# Tuning a nanobody against an SmpA/OmlA lipoprotein

The target is an SmpA/OmlA domain-containing lipoprotein from Desulfobulbaceae, and the sequence used here may be just one domain of it. The site lies mostly on strands, where aromatic, aliphatic and charged side chains share the surface.

Target sequence: MRLQYPLRRRLLPLLCGLMLAGCVSAGKDFNVHMVPHIKLHQTTRAQIEQMFGPPWRTGVEDGRQTWSYGTYKYGVSDTLSRDLVVRFDADGTVASYTFNSNYPEDKQL

Starting nanobody: EVQLVESGGGLVKPGGSLRLSCAASGFTDGVIFRAWFRQAPGKEREFVSAIFWDGSIQYVDSVKGRFTISRDNAKNSLYLQMNSLRAEDTAVYYCAALIDDRYLWRPVLYWGQGTLVTVSS

Predicted structure:
């Protein structure tokens, strides 16, 4: 059932790929499958880097370091986005995180 | 408040040129890319060109060699030089900016109101 819609969309991008489709992308791919393995107040900054690689962007919120990961594609028919923002406690463990995605396969995360 | 205002649209004959401008305000940092999109009557909005924070540039294939994107950071302005215009370039052209909102930790795509470009004989 799920394969019918994603396969049609995948075939369409392949055809547009031959035309060098008019898409603009930002960020870089990251391993979204690792998001459920983040454990609040346990997973360390070093472990986050092992899971997802170096952050695409970094910042600070209320004195807490934040690391951001994201993949953003803006094209003819679809806008696709995935992002993860990780906020660290002073001891270097994950205080909280936010994951947003409109990829259909990410609904189970 | 982020605001993007396009100008420079108009009527031009095939083979002609136009230069679009986009004045921006309401942001000073966090820009990931500045871009032009267009929407022809009865069609979906499509990407035209972008310039990224690191200066790298992308174009859709149909405009490569004819359109040139540029920016002036001092004026917070984005430009699109359109040469060798064709009838299929007729569209409303939109300026866009993908901005990493400073405390949302994710980017937001902002749009201008659009400027009409008509290419007809």
């Amino acid at each position: 059932m799920r394969l019918q819609y994603p396969l049609r969309r995948r075939l369409l991008p392949l055809l547009c790929g031959l035309m060098l489709a008019g898409c603009v992308s930002a960020g870089k791919d990251f391993n979204v499958h690792m998001v459920p393995h983040i454990k609040l107040h346990q997973t360390t900054r070093a472990q986050i880097e092992q899971m997802f690689g170096p952050p695409w962007r970094t910042g600070v919120e209320d004195g807490r370091q934040t690391w951001s990961y994201g993949t953003y594609k803006y094209g003819v028919s679809d806008t696709l986005s995935r992002d993860l923002v990780v906020r660290f406690d002073a001891d270097g463990t994950v205080a909280s995180y936010t994951f947003n995605s409109n990829y259909p396969e990410d609904k189970q995360l | 408040e982020v605001q993007l205002v396009e100008s420079g649209g108009g009527l031009v004959k095939p083979g002609g040129s136009l230069r679009l401008s986009c004045a921006a305000s309401g942001f000073t940092d966090g820009v990931i890319f500045r871009a032009w999109f267009r929407q022809a009557p009865g069609k979906e909005r499509e990407f035209v060109s972008a310039i990224f924070w690191d200066g790298s540039i992308q174009y859709v294939d149909s405009v490569k060699g004819r359109f040139t994107i540029s920016r002036d950071n001092a004026k917070n302005s984005l430009y699109l030089q359109m040469n060798s215009l064709r009838a299929e370039d007729t569209a409303v052209y939109y300026c866009a900016a993908l901005i990493d909102d400073r405390y949302l930790w994710r980017p937001v795509l902002y749009w201008g109101q659009g400027t009409l470009v008509t290419v007809s004989s």

All structures and binding effects here are computed, not measured. Each design alters the best one so far, called the incumbent. Residues are numbered sequentially along each chain, with no antibody scheme, and CDR1 to CDR3 are the nanobody's variable loops.

1. What does Y103E/W105G do in CDR3? The pair is predicted to weaken binding. The binder's Tyr103 has no consistent partner, while Trp105 rests against the target's Glu61, Thr66 and Val85. Losing that broad ring is a plausible cause, but the variant cannot be placed reliably and the two effects cannot be separated.

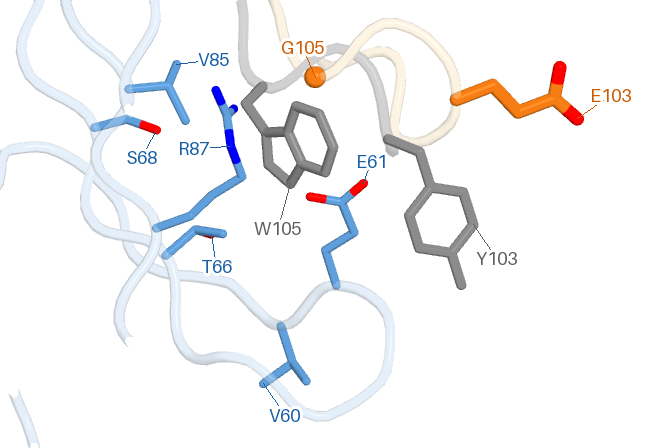
Y103E/W105G overlaid on the incumbent's pose near target Glu61, Thr66 and Val85, with old side chains gray, new ones orange and target residues blue. Dashes in these pictures mark polar contacts in a single prediction; some don't hold up in repeat predictions, and the text doesn't count them.

2. How does L98F fare? Predicted binding stays about level, so the incumbent remains. Leu98 in CDR3 leans on the target's Tyr74. Phenylalanine is also hydrophobic and may do a similar job, though its placement is uncertain.

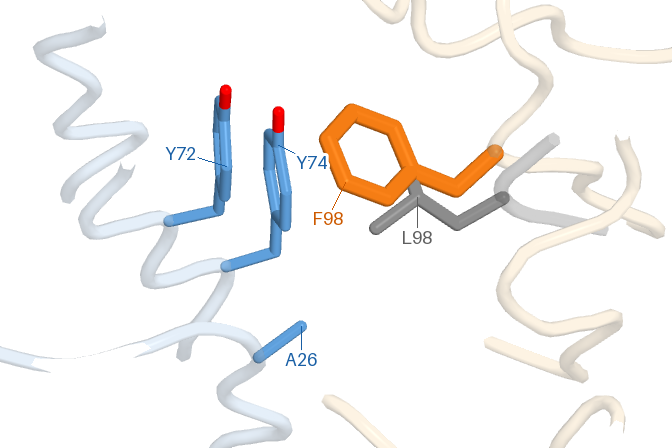
L98F beside target Ala26, Tyr72 and Tyr74.

3. What about L98Y at the same spot? This change is predicted to weaken binding. Tyrosine is phenylalanine plus a hydroxyl, so the extra length or polarity may be awkward beside the target's Tyr74. There is no dependable pose to confirm it.

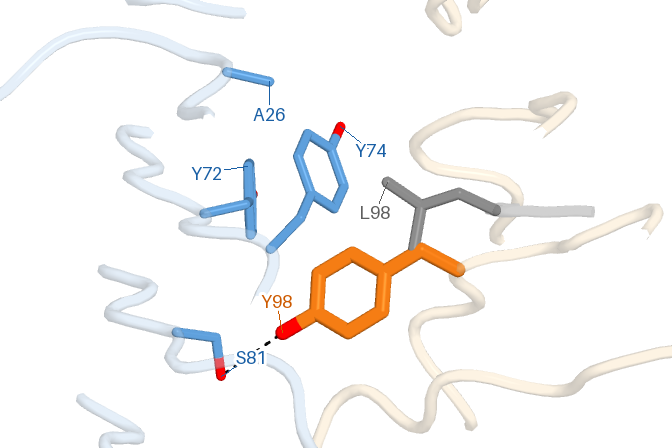
L98Y with target Ala26, Tyr72, Tyr74 and Ser81.

4. What happens with R106F in CDR3? Binding is predicted to weaken. The binder's Arg106 only grazes the target's Tyr72, Asp83 and Asn100, and the variant's position is unclear, so contacts explain little. A positive charge near the acidic Asp83 may help even at a distance.

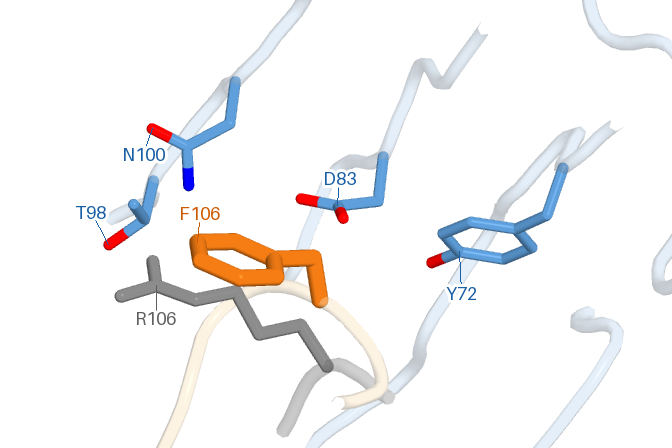
R106F overlaid on the incumbent's pose near target Tyr72, Asp83 and Asn100.

5. How does L109K compare? It is predicted to weaken binding. Leu109 in CDR3 is another hydrophobic neighbor of the target's Tyr74. Lysine's charge is costly to shield from water, which probably makes it a poor substitute, although its own contacts are unresolved.

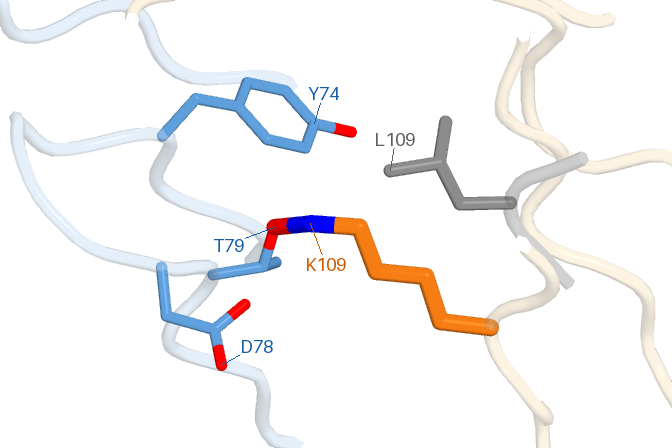
L109K near target Tyr74, Asp78 and Thr79.

6. What comes of I32L/A50R? Together they are predicted to weaken binding. Ile32 in CDR1 lies against the target's Trp56, and Ala50 in CDR2 just brushes the target's Val24. Leucine's different branching or arginine's bulk and charge could each disturb the fit, and no trustworthy pose tells them apart.

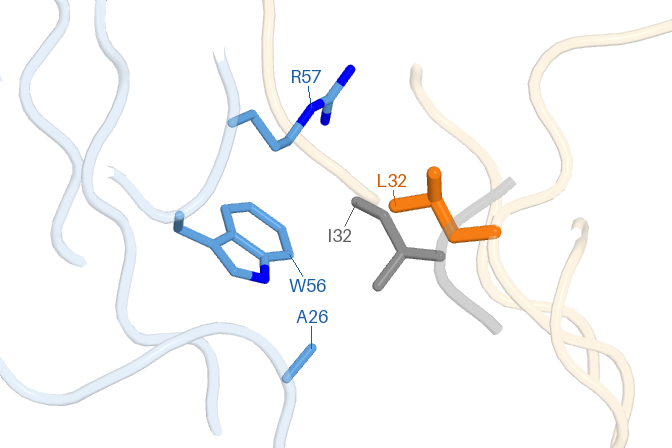
The I32L change near target Ala26, Trp56 and Arg57.

7. Where does L98W land? Tryptophan is predicted to weaken binding. Its placement is uncertain, but the series suggests limited room where leucine meets the target's Tyr74: phenylalanine is tolerated, while the larger, more polar tyrosine and tryptophan fall behind.

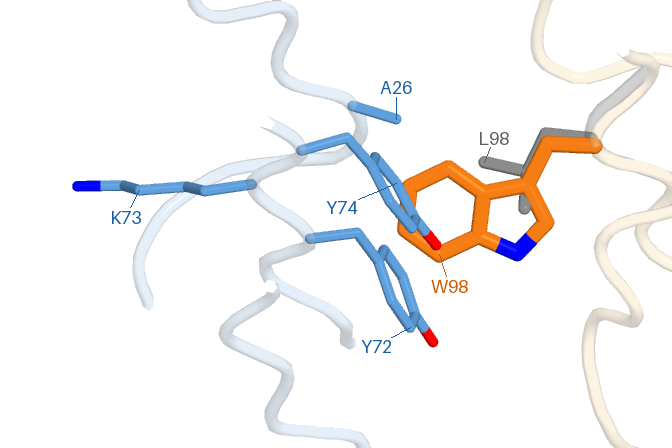
L98W overlaid on the incumbent's pose near target Ala26, Tyr72 and Tyr74.

8. What does D101N do in CDR3? It is predicted to strengthen binding greatly, and this design becomes the incumbent. Neither aspartate nor asparagine holds a steady target contact here, so the effect looks indirect. The binder's Arg106 now lies against the target's Tyr72 and forms a salt bridge with its Asp83, while binder Trp105 reaches target Ser68. The binder's Phe33 and Phe52 let go of the target's Ala26 and Ser25, respectively. Removing a negative charge may let the loop settle into a more useful shape.

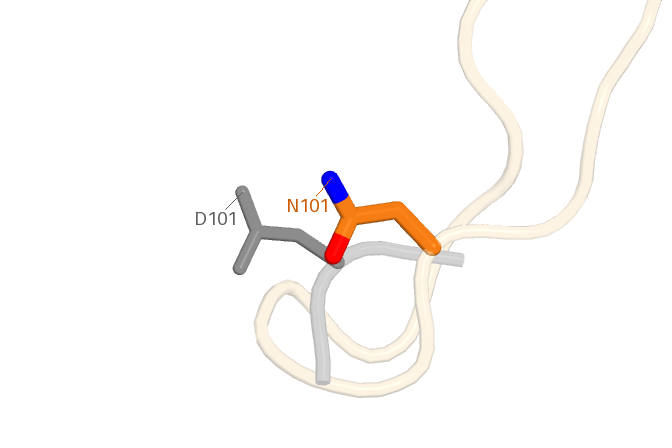
D101N, with no target residue close enough to draw.

9. What follows from W105Y? The swap is predicted to weaken binding. Trp105 spans the target's Thr58, Gly59, Glu61, Thr66, Ser68 and Val85 and hydrogen-bonds to Glu61. Tyrosine keeps a bond to Glu61 but covers only that residue and Val85. Although binder Phe52 regains target Ser25, a single ring seems too small for this stretch of strand surface.

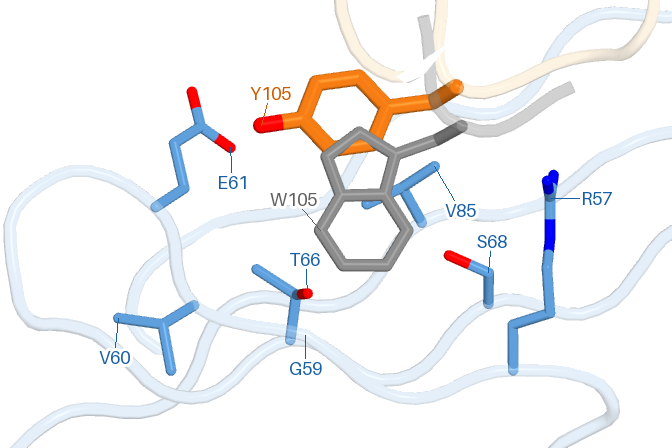
W105Y among target Gly59, Glu61, Thr66, Ser68 and Val85.

10. How does D100Q fare? Binding is predicted to weaken sharply. Asp100 in CDR3 sits against the target's Arg57 and forms a salt bridge with it. The variant has no reliable pose, but neutral glutamine cannot supply that charge pairing, which is the likely cost.

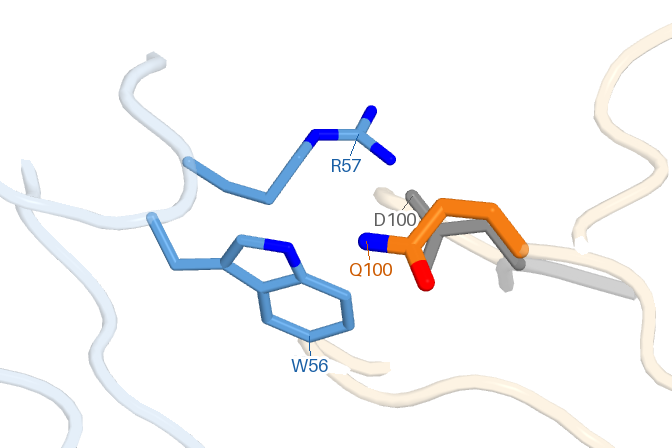
D100Q overlaid on the incumbent's pose near target Trp56 and Arg57.

11. What is the effect of R106L? It is predicted to weaken binding greatly. In this incumbent, arginine both rests on the target's Tyr72 and pairs with its Asp83. Leucine, whose placement is unclear, offers hydrophobic surface but has neither the reach nor the charge.

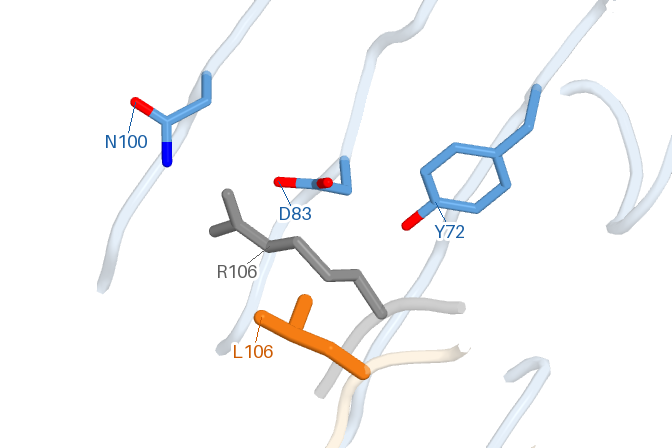
R106L overlaid on the incumbent's pose near target Tyr72, Asp83 and Asn100.

12. And R106N? This too is predicted to weaken binding by a wide margin, again without a dependable pose. Asparagine can hydrogen-bond, but it is short and neutral. Polarity alone apparently cannot replace arginine's hold on the target's Tyr72 and Asp83.

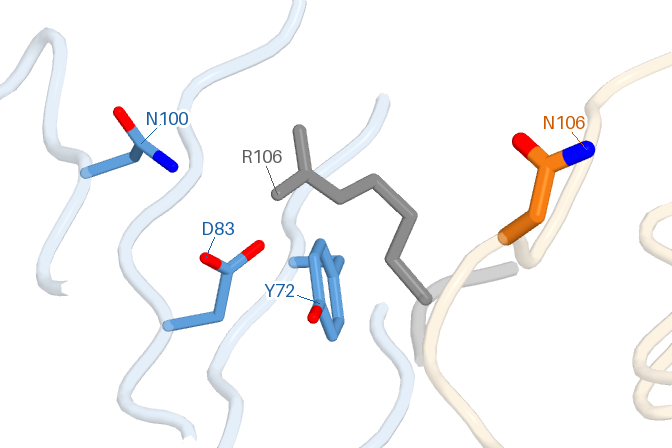
R106N overlaid on the incumbent's pose near target Tyr72, Asp83 and Asn100.

13. What happens with R102V/P107D in CDR3? The combination is predicted to weaken binding severely. The binder's Arg102 hydrogen-bonds to the backbone of target Thr58, and binder Pro107 nestles against target Trp56 and Tyr72. Valine cannot make that side-chain bond, and aspartate would bring a charge to an aromatic patch. With the pose unresolved, either could be responsible.

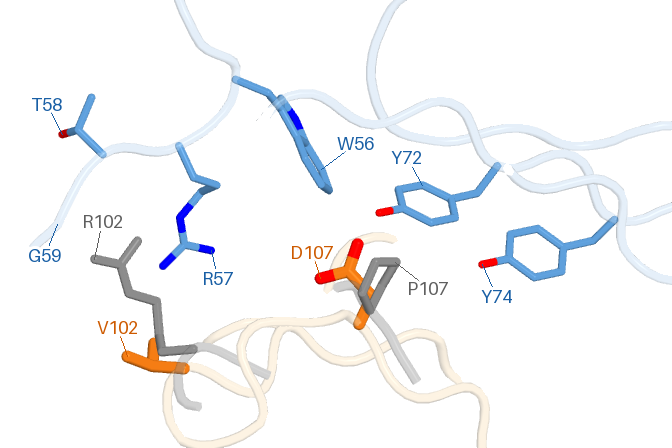
R102V/P107D overlaid on the incumbent's pose near target Trp56, Arg57, Thr58 and Tyr72.

14. How does R102E compare? It is predicted to strengthen binding and joins D101N in the incumbent. Arginine bonds to the backbone of the target's Thr58 but sits near the target's Arg57, another positive charge. Glutamate gives up the bond and only skims Arg57, which binder Trp105 now presses against. Relief of repulsion is a reasonable explanation, since no new salt bridge appears.

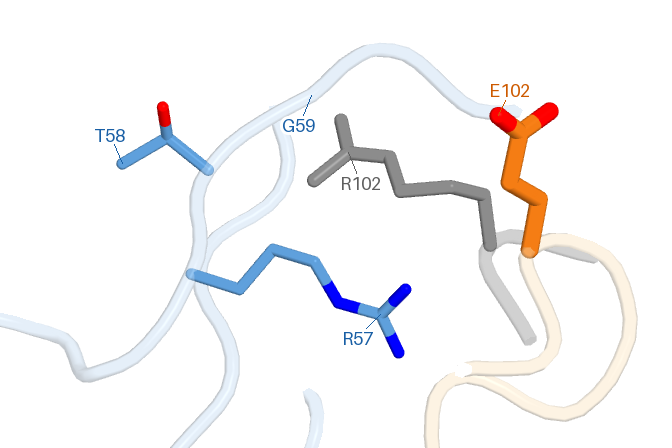
R102E beside target Arg57, Thr58 and Gly59.

15. What does W105G do by itself? Binding is predicted to weaken greatly. Tryptophan covers a broad patch and hydrogen-bonds to the target's Glu61, with a backbone bond to its Arg57 as well. Glycine keeps only a glancing touch on target Val85, and binder Arg106 slips off target Tyr72. The large ring may therefore support its neighbor too.

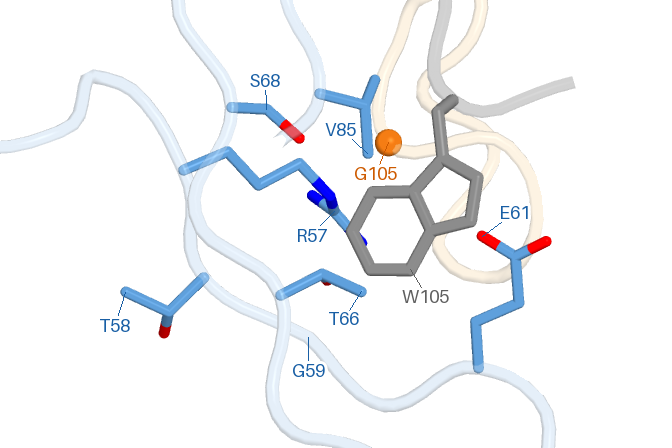
W105G with target Arg57, Glu61, Thr66, Ser68 and Val85.

16. What comes of F52R/W53E in CDR2? The pair is predicted to strengthen binding, and both changes are carried forward. Where Phe52 leans on the target's Val24, Arg52 hydrogen-bonds to the backbone of the target's Ser25. The binder's Gln58 also gains a bond to the backbone of target Cys23. Position 53 has no lasting contact before or after. Polar partners may suit this strand's backbone, but neither change can take the credit alone.

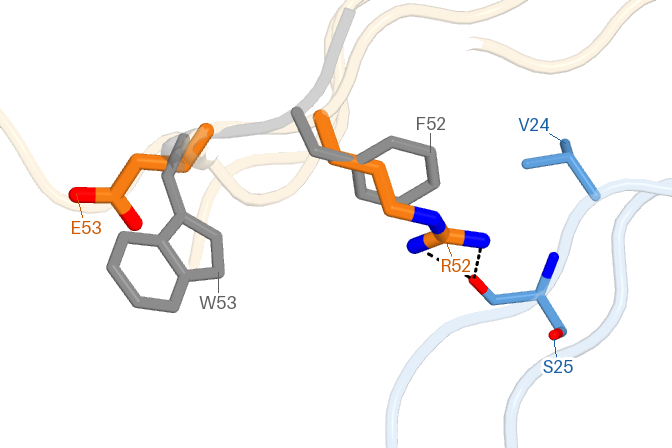
F52R/W53E near target Val24 and Ser25.

17. What about D29S in CDR1? Predicted binding is essentially unchanged, and the incumbent stays. Neither side chain engages the target consistently. A backbone-to-backbone hydrogen bond appears between binder Arg45 and target Ser77, without evident benefit.

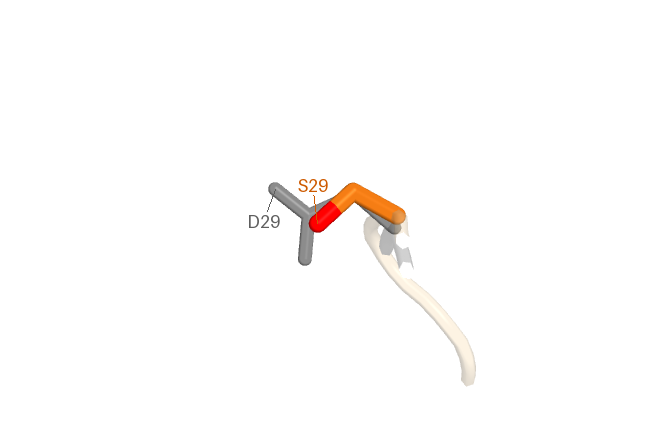
D29S, with no target residue near enough to show.

18. Where does P107F land? It is predicted to weaken binding substantially. Phenylalanine keeps proline's contacts with the target's Trp56 and Tyr72, reaches its Ala26 and adds a backbone hydrogen bond with Tyr72. However, binder Ile32 loses Trp56 and binder Arg106 loses Tyr72. The bigger ring seems to gain contacts at its neighbors' expense.

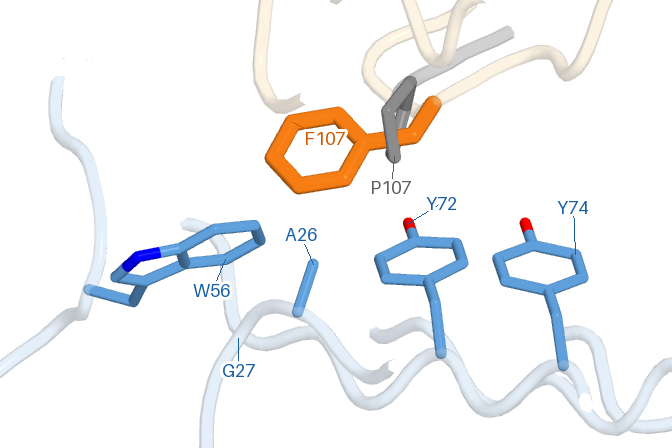
P107F among target Ala26, Trp56, Tyr72 and Tyr74.

19. What is the effect of R106H? Histidine is predicted to weaken binding greatly. It still meets the target's Tyr72, but the salt bridge to Asp83 is gone. Binder Trp105 also loses target Thr58, Gly59 and its bond to Glu61, though binder Leu104 gains a backbone hydrogen bond with target Arg57. Histidine is shorter and mostly neutral, so every replacement tried here points to a need for arginine's reach and charge.

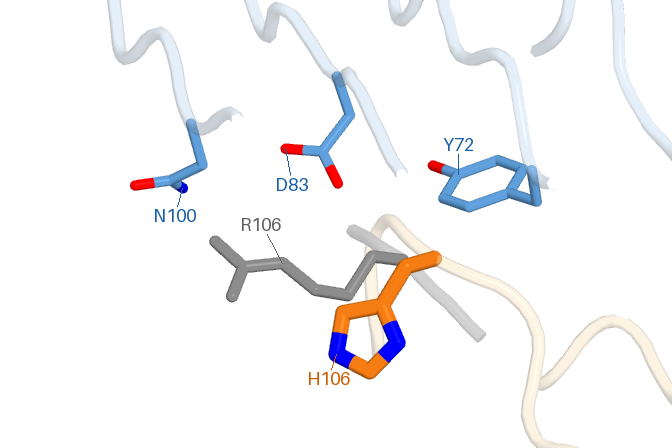
R106H beside target Tyr72, Asp83 and Asn100.

The best design overall carries F52R/W53E/D101N/R102E and is predicted to bind far more strongly than the start, with a confidently modelled interface.

Final nanobody: EVQLVESGGGLVKPGGSLRLSCAASGFTDGVIFRAWFRQAPGKEREFVSAIREDGSIQYVDSVKGRFTISRDNAKNSLYLQMNSLRAEDTAVYYCAALIDNEYLWRPVLYWGQGTLVTVSS

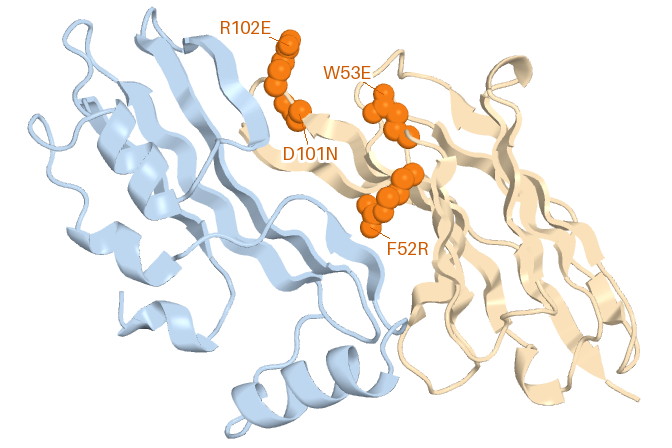
The whole final complex, with the target pale blue, the binder pale orange and the side chains of F52R/W53E/D101N/R102E as orange spheres.

So what does this target want? The predictions favor an interface carried by CDR3. The binder's Trp105 supplies a broad ring across the strands and a hydrogen bond to the target's Glu61. Two salt bridges accompany it: binder Asp100 with target Arg57, and binder Arg106 with target Asp83. A compact Pro107 fits against the target's Trp56 and Tyr72.

Around this core, the binder's hydrophobic Phe33, Phe37, Leu98 and Leu109 gather on the target's Tyr74, while binder Arg52 and Gln58 offer hydrogen bonds to the target's backbone. Positions with little direct contact matter too: the predictions prefer neutral asparagine at binder position 101 and glutamate at 102.

They disfavor shrinking Trp105, removing either salt bridge, placing a large ring at binder position 107, going beyond phenylalanine's size at 98, putting lysine at 109, or leaving a positive charge at 102 beside the target's Arg57.